User: The target is a DUF4188 domain-containing protein: MARIARGRWTHTHEGDLTVFLIGMRINRPWRLDAWLPVFLAMPRMLRELAADPASGFLGHRLAMGPDGPLVVQYWRRPEDLYRYATDTGAGHRPAWTAFNRRARRIPGAVGIWHETYEVARAESVYVDLPTQGLAAATTPRPVTGRLDRAAARLAG

The starting minibinder has 78 residues: SKPKEQLVKQVIEYLSRLAKDSDVAKKALELFKENKKKMTIKSIVDFVFFFLFTLELYPEKATEDSVRNIMDFVLAVQ

Computed backbone of the complex, before any changes:
Amino acid sequence: MARIARGRWTHTHEGDLTVFLIGMRINRPWRLDAWLPVFLAMPRMLRELAADPASGFLGHRLAMGPDGPLVVQYWRRPEDLYRYATDTGAGHRPAWTAFNRRARRIPGAVGIWHETYEVARAESVYVDLPTQGLAAATTPRPVTGRLDRAAARLAG
Amino acid sequence: SKPKEQLVKQVIEYLSRLAKDSDVAKKALELFKENKKKMTIKSIVDFVFFFLFTLELYPEKATEDSVRNIMDFVLAVQ
């Protein structure tokens, strides 16, 4: 049972914020050899990133999309994401480039997608929920009177 | 269906290998065998996804109760 943060909460964050969505669709589920290595690679990479305070990785959220699983990732700068994506560390650990290569190893078996957003402004609200998502990746904060409206939260 | 039967066989084989060294994986195998007939291809994939994420990213939360909760969740939303 997850512990809830009672009341209305938002996030606060200083500096840059980048959101990276990455997901997949298992088109040929009977080809476990095609998708299982991809499934294993993602949590291992997230664990590495979470353990490295210099990575620029802030956190993640898991979700199930209509096509399959997706991971929402919160990063400081897109350059941090791209730096990790190109770090193959031969013989050390998977990277996003190796992740994409695994997903394409058996043509058509796994569809993959990603979207990257540089965030100009962000606001959030969580009501009677466990701390999660952007608030968990940054700093959760109770909603005060002046922050009661979304427009005020977007303005900072 | 034939694709589902192939998937089920492969998942059982994989979980059986993990169960040799993991009580949590042994529980996952047990629950999967109990529920496979009423699962869809989607719920099977979802179960494997959340199970592997729990083992790899949240090992402190990898318990028999967690695996049971994952199974209940994927069945409820399928």

Where do they meet?

Expert: Binder helix 1 lies against target Pro29, Trp30 and Leu32. Helix 3 covers a hydrophobic surface including target Trp35, Phe39, Leu46, Leu62 and Met64, bordered by Arg44 and Arg47. All structures here are computed, and binding outcomes are predicted from them, not measured.

User: Binder Gln10 hydrogen-bonds to the target backbone, Phe49 contacts target Phe39 and Met64, and Leu57 meets target Leu46. Summarise the consequence of Q10L/F49S/L57T.

Expert: Greatly reduced predicted binding, with no reliable placement of the binder. Removing hydrogen bonds and making two hydrophobic contacts polar could both contribute. The start remains the working design.

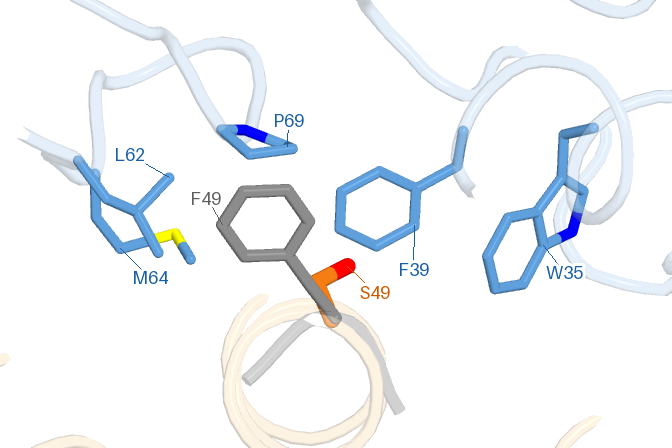
F49S beside target Phe39, Met64 and Pro69, with the old side chain gray, the new one orange and target residues blue. Each close-up shows one of several predicted models, with close polar atoms joined by dashes; the description keeps to bonds found in a majority of the models.

User: Binder Val45 touches target Phe39, Phe50 target Met64, and Phe53 target Met42, Pro43, Leu46 and Leu62. What's V45A/F50Y/F53L likely to do to binding?

Expert: Likely diminish it. Binder Ala45 and Tyr50 only graze the surface, while Leu53 reaches just target Phe39 and Leu62, suggesting a less well filled interface.

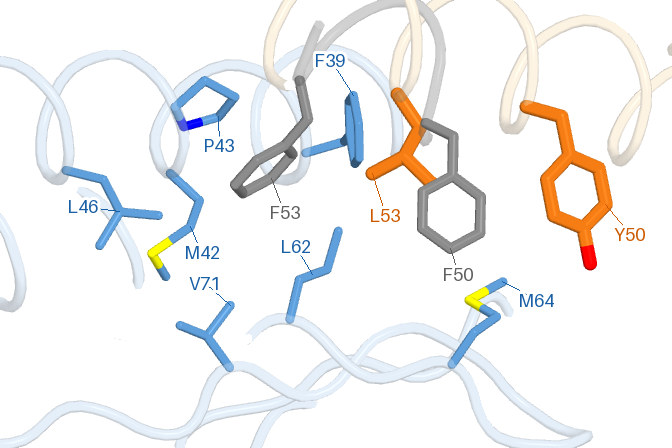
F53L and F50Y near target Phe39, Leu62 and Met64.

User: P3W/Q10I/L52Y changes binder Gln10 again, plus Pro3 on target Trp30 and Leu52 on target Leu40. Up, down or flat?

Expert: Predicted binding goes far down. Binder Tyr52 adds hydrogen bonds to target Leu40 and Arg44, but Ile10 cannot make glutamine's, and contacts with target Trp35 and Leu36 disappear. Those losses may outweigh the gains.

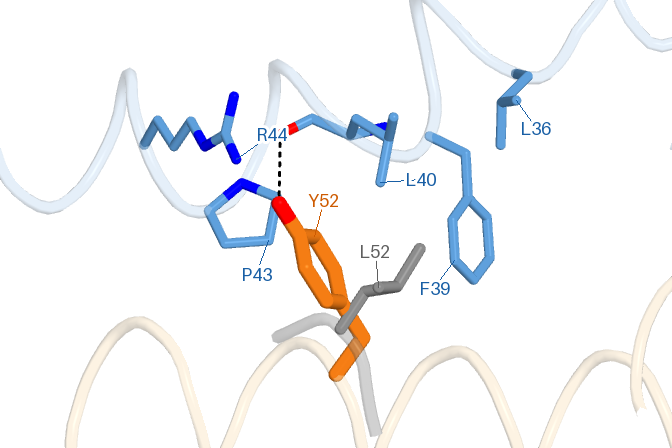
L52Y beside target Leu40, Pro43 and Arg44.

User: Binder Asp46 rests on target Met64, and Leu52 on target Leu40. How should D46W/L52S rank against the working design?

Expert: Above it in predicted binding, so it becomes the working design. Binder Trp46 spreads over target Met64, Gly65 and Gly68, while Ser52 makes only light contact. An aromatic ring plausibly suits methionine better than a carboxylate does, though neither replacement is isolated.

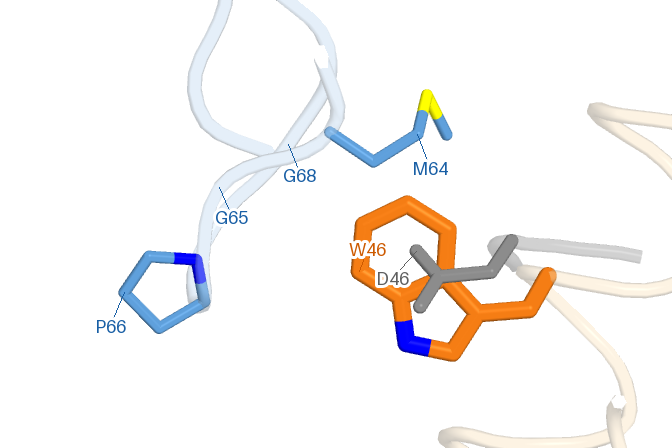
D46W beside target Met64, Gly65 and Gly68.

User: Binder Pro3 meets target Trp30, Phe50 meets target Met64, and Ala76 has no lasting contact. Is P3K/F50L/A76Q likely to gain or lose affinity?

Expert: Likely to gain, and all three replacements join the working design. Binder Lys3 still meets target Trp30, Leu50 brushes target Leu62 and Met64, and Gln76 stays unengaged. These contacts don't explain the gain.

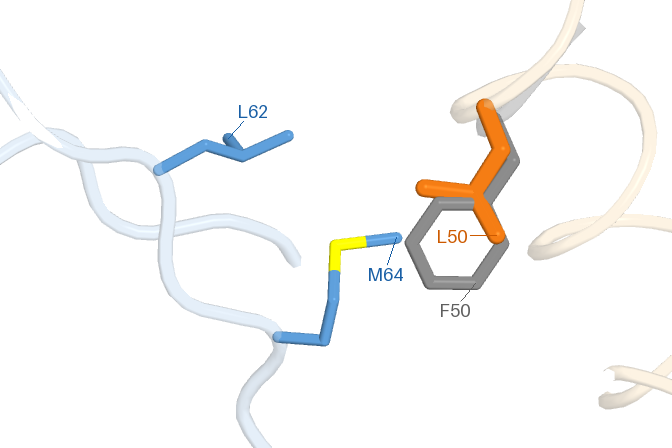
F50L beside target Leu62 and Met64.

User: K3L/Q10W/L50Y replaces that Lys3 and Leu50, plus binder Gln10, now hydrogen-bonded to target Leu32 and Asp33. True or false: it would favor binding.

Expert: False; it is predicted to disfavor binding strongly. Binder Trp10 touches both target residues without hydrogen-bonding, while the other two positions change little in contact. Losing those bonds is a plausible cause.

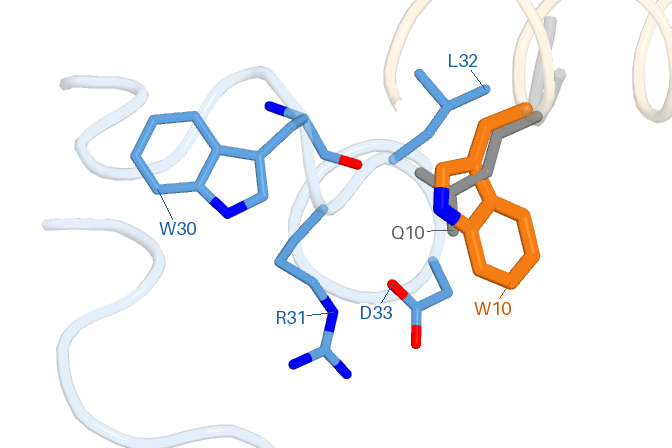
Q10W beside target Leu32 and Asp33.

User: Binder Lys3 and Leu7 touch target Trp30, and Glu56 forms a salt bridge with target Arg44. Summarise the effect of K3G/L7E/E56N.

Expert: Much weaker predicted binding, without a dependable bound structure. Neutral asparagine cannot keep the salt bridge, and glutamate brings charge to a hydrophobic patch; either could hurt.

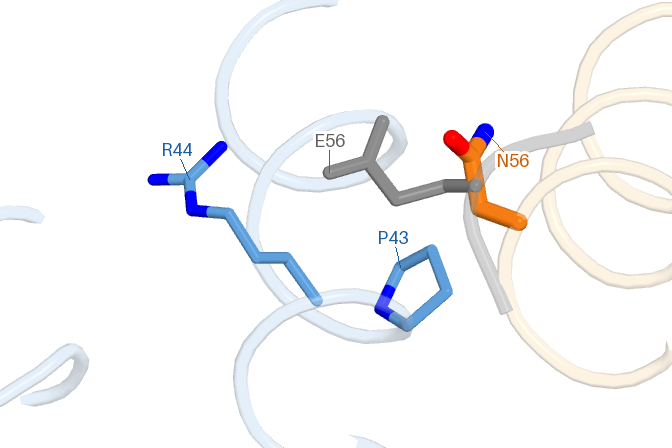
E56N beside target Pro43 and Arg44.

User: Binder Lys3 leans on target Trp30, and Phe53 sits among target Phe39, Pro43, Leu46 and Leu62. What's K3I/F53H likely to do?

Expert: Likely diminish binding sharply. Binder Ile3 keeps its partner, but His53 retains only target Leu62. A smaller, more polar ring probably fits this hydrophobic hollow poorly.

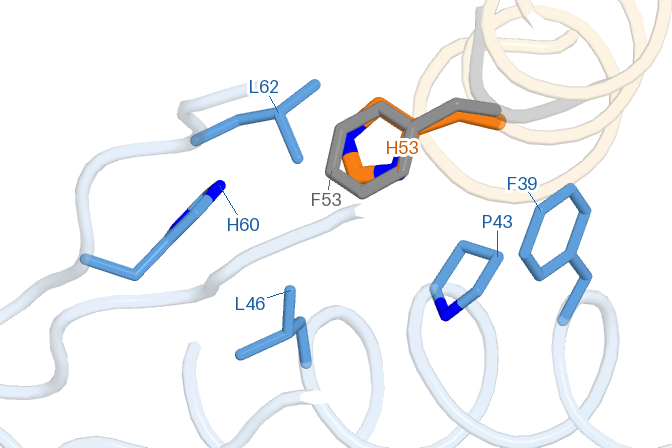
F53H among target Phe39, Pro43, Leu46 and Leu62.

User: Binder Val45 contacts target Trp35, while Trp46 and, lightly, Leu50 contact target Met64. Up, down or flat after V45F/W46L/L50Q?

Expert: Far down, by prediction. Binder Phe45 adds target Ile26, but Leu46 and Gln50 hold no stable contact. Uncovering target Met64 may be costly.

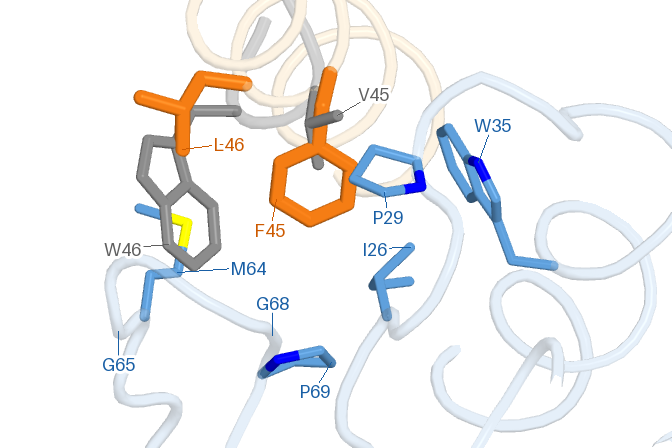
V45F and W46L near target Ile26, Trp35 and Met64.

User: Binder Lys3 touches target Trp30, and Tyr58, in a loop, skims target His60. Where does K3R/Y58V rank?

Expert: About level in predicted binding, so the working design stays. Binder Arg3 keeps the tryptophan contact, as another long side chain might. Val58 loses a contact that apparently contributes little.

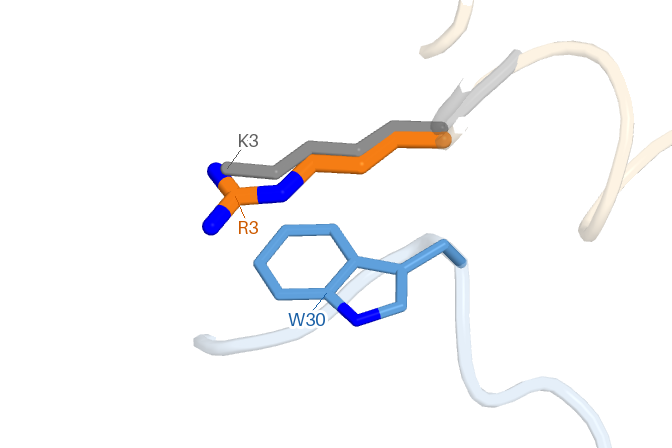
K3R beside target Trp30.

User: Binder Val45 and Val48 share target Trp35, and Leu57 meets target Leu46 and Arg47. Does V45A/V48W/L57I gain or lose affinity?

Expert: It likely loses a great deal. Binder Ile57 keeps its partners, but Trp48 moves onto target Leu36 and Leu40, and the binder shifts, shedding helix 1 contacts. The bulky tryptophan may push it out of place.

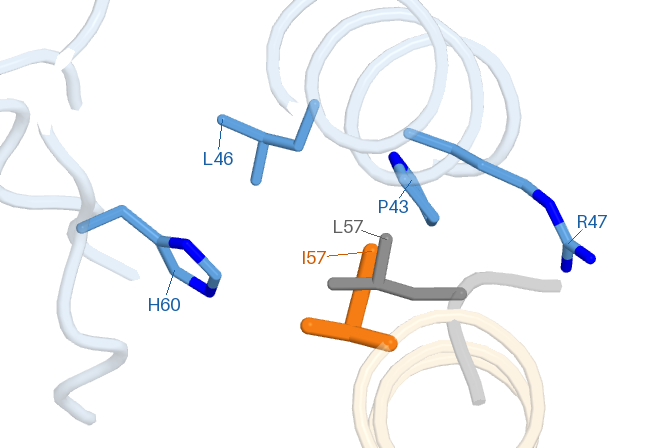
L57I beside target Leu46 and Arg47.

User: Binder Leu7 lies against target Trp30 and Leu32, and Leu57 against target Leu46 and Arg47. True or false: L7E/L57V would favor binding.

Expert: False; modelled binding is far weaker. Binder Glu7 keeps the same neighbors, which probably accommodate its charge badly, and the shorter Val57 contacts only target Pro43.

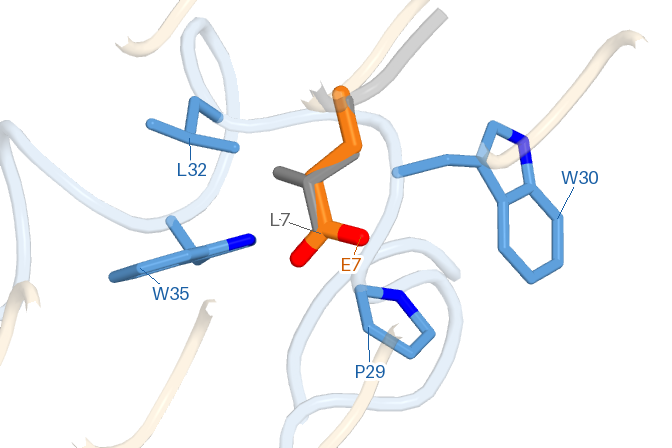
L7E beside target Trp30 and Leu32.

User: Binder Val11 contacts target Leu32, Ser52 grazes target Leu36, Phe39 and Leu40, and Tyr58 skims target His60. Summarise the V11I/S52G/Y58D variant.

Expert: Reduced predicted binding. Binder Ile11 keeps its partner, Gly52 brushes only target Leu40, and Asp58 disengages. Glycine may destabilize helix 3, but the contacts give no clear answer.

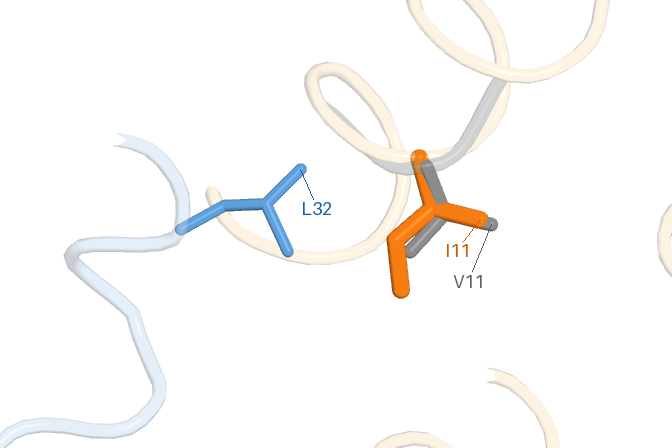
V11I beside target Leu32.

User: Binder Leu7 touches target Trp30 and Leu32, Trp46 covers target Met64, and Phe53 fills the hollow. What's L7F/W46L/F53L likely to do?

Expert: Likely diminish binding. Binder Phe7 adds target Pro29 and Trp35, but binder Leu46 loses target Met64, and binder Leu53 misses target Leu46. Extra helix 1 contact seemingly cannot offset losing two aromatic side chains.

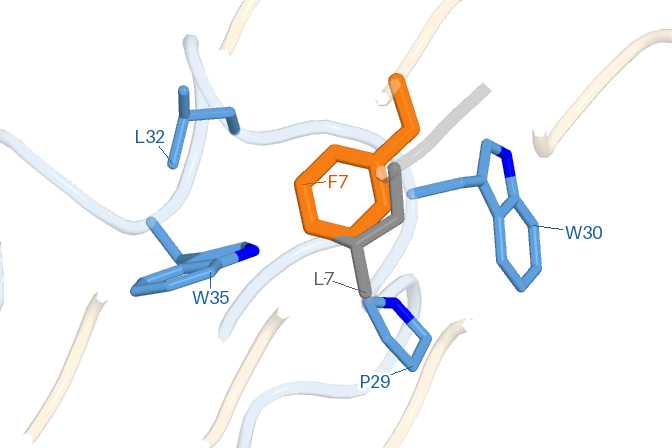
L7F among target Pro29, Trp30, Leu32 and Trp35.

User: Q6V/L7I/K42F changes that same Leu7, plus binder Gln6, lightly touching target Trp30 and Arg31, and Lys42, grazing target Pro66. Up, down or flat?

Expert: Computed binding goes far down. Binder Ile7 trades target Leu32 for Pro29, Phe42 finds no steady partner, and Gln10 loses its bond to target Asp33. Branching near the backbone at binder positions 6 and 7 may unsettle helix 1.

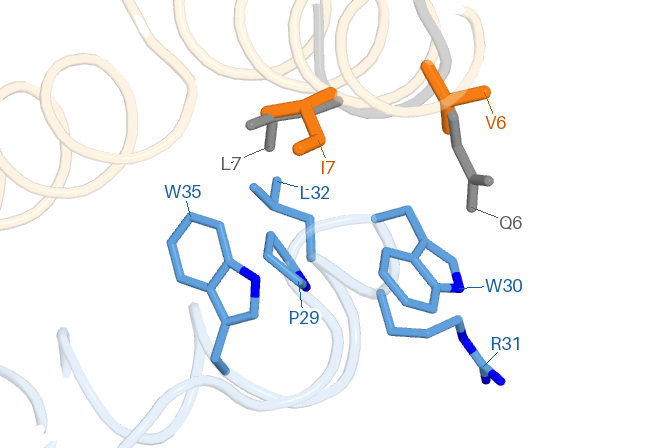
L7I and Q6V near target Pro29, Trp30 and Leu32.

User: Binder Phe49 contacts target Ile26, Trp35, Phe39, Met64 and Pro69, while Val67, on helix 4, has no regular partner. How does F49V/V67L rank?

Expert: Above the working design in predicted binding, so both replacements are kept. Binder Val49 retains target Trp35, Phe39 and Met64, and Leu67 stays unengaged. The contacts don't explain the gain; an easier fit or better packing within the binder might.

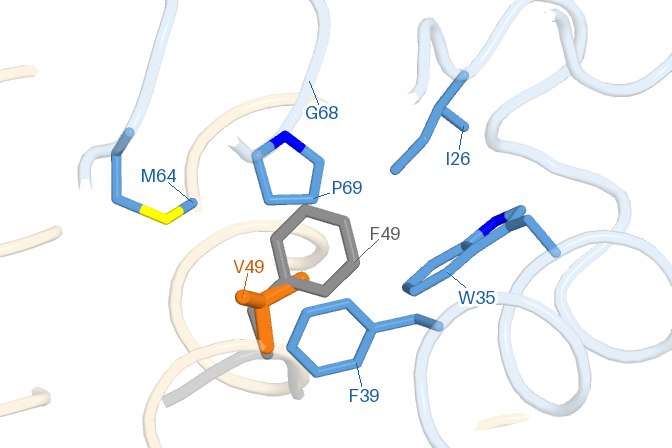
F49V among target Trp35, Phe39 and Met64.

User: Which design is best overall?

Expert: The one carrying P3K/D46W/F49V/F50L/L52S/V67L/A76Q, whose confidently modelled interface is predicted to bind far better than the start: SKKKEQLVKQVIEYLSRLAKDSDVAKKALELFKENKKKMTIKSIVWFVVLFSFTLELYPEKATEDSLRNIMDFVLQVQ

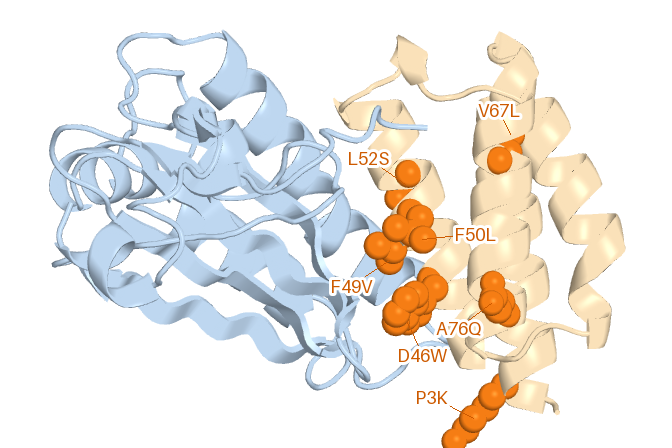
The final complex, with the target pale blue, the binder pale orange and side chains differing from the start as orange spheres.

User: What does this target want from a binder?

Expert: The predictions favor a hydrophobic face with polar anchors at both ends, though every variant combines replacements, so individual roles are inferred. On binder helix 1, they favor Leu7 against target Trp30 and Leu32, and Gln10 hydrogen-bonding to target Asp33 and the Leu32 backbone.

On binder helix 3, they favor compact valines at 45, 48 and 49 around target Trp35, Trp46 over target Met64, and Phe53 in the hollow beside target Phe39 and Leu62. Binder Leu57 covers target Leu46, and Glu56 pairs with target Arg44. Binder positions 3 and 58 appear more tolerant.

They argue against charge at binder position 7, polar residues at 49 or 53, large aromatics at 48 or 52, shrinking Trp46 or Phe53, and giving up either polar anchor.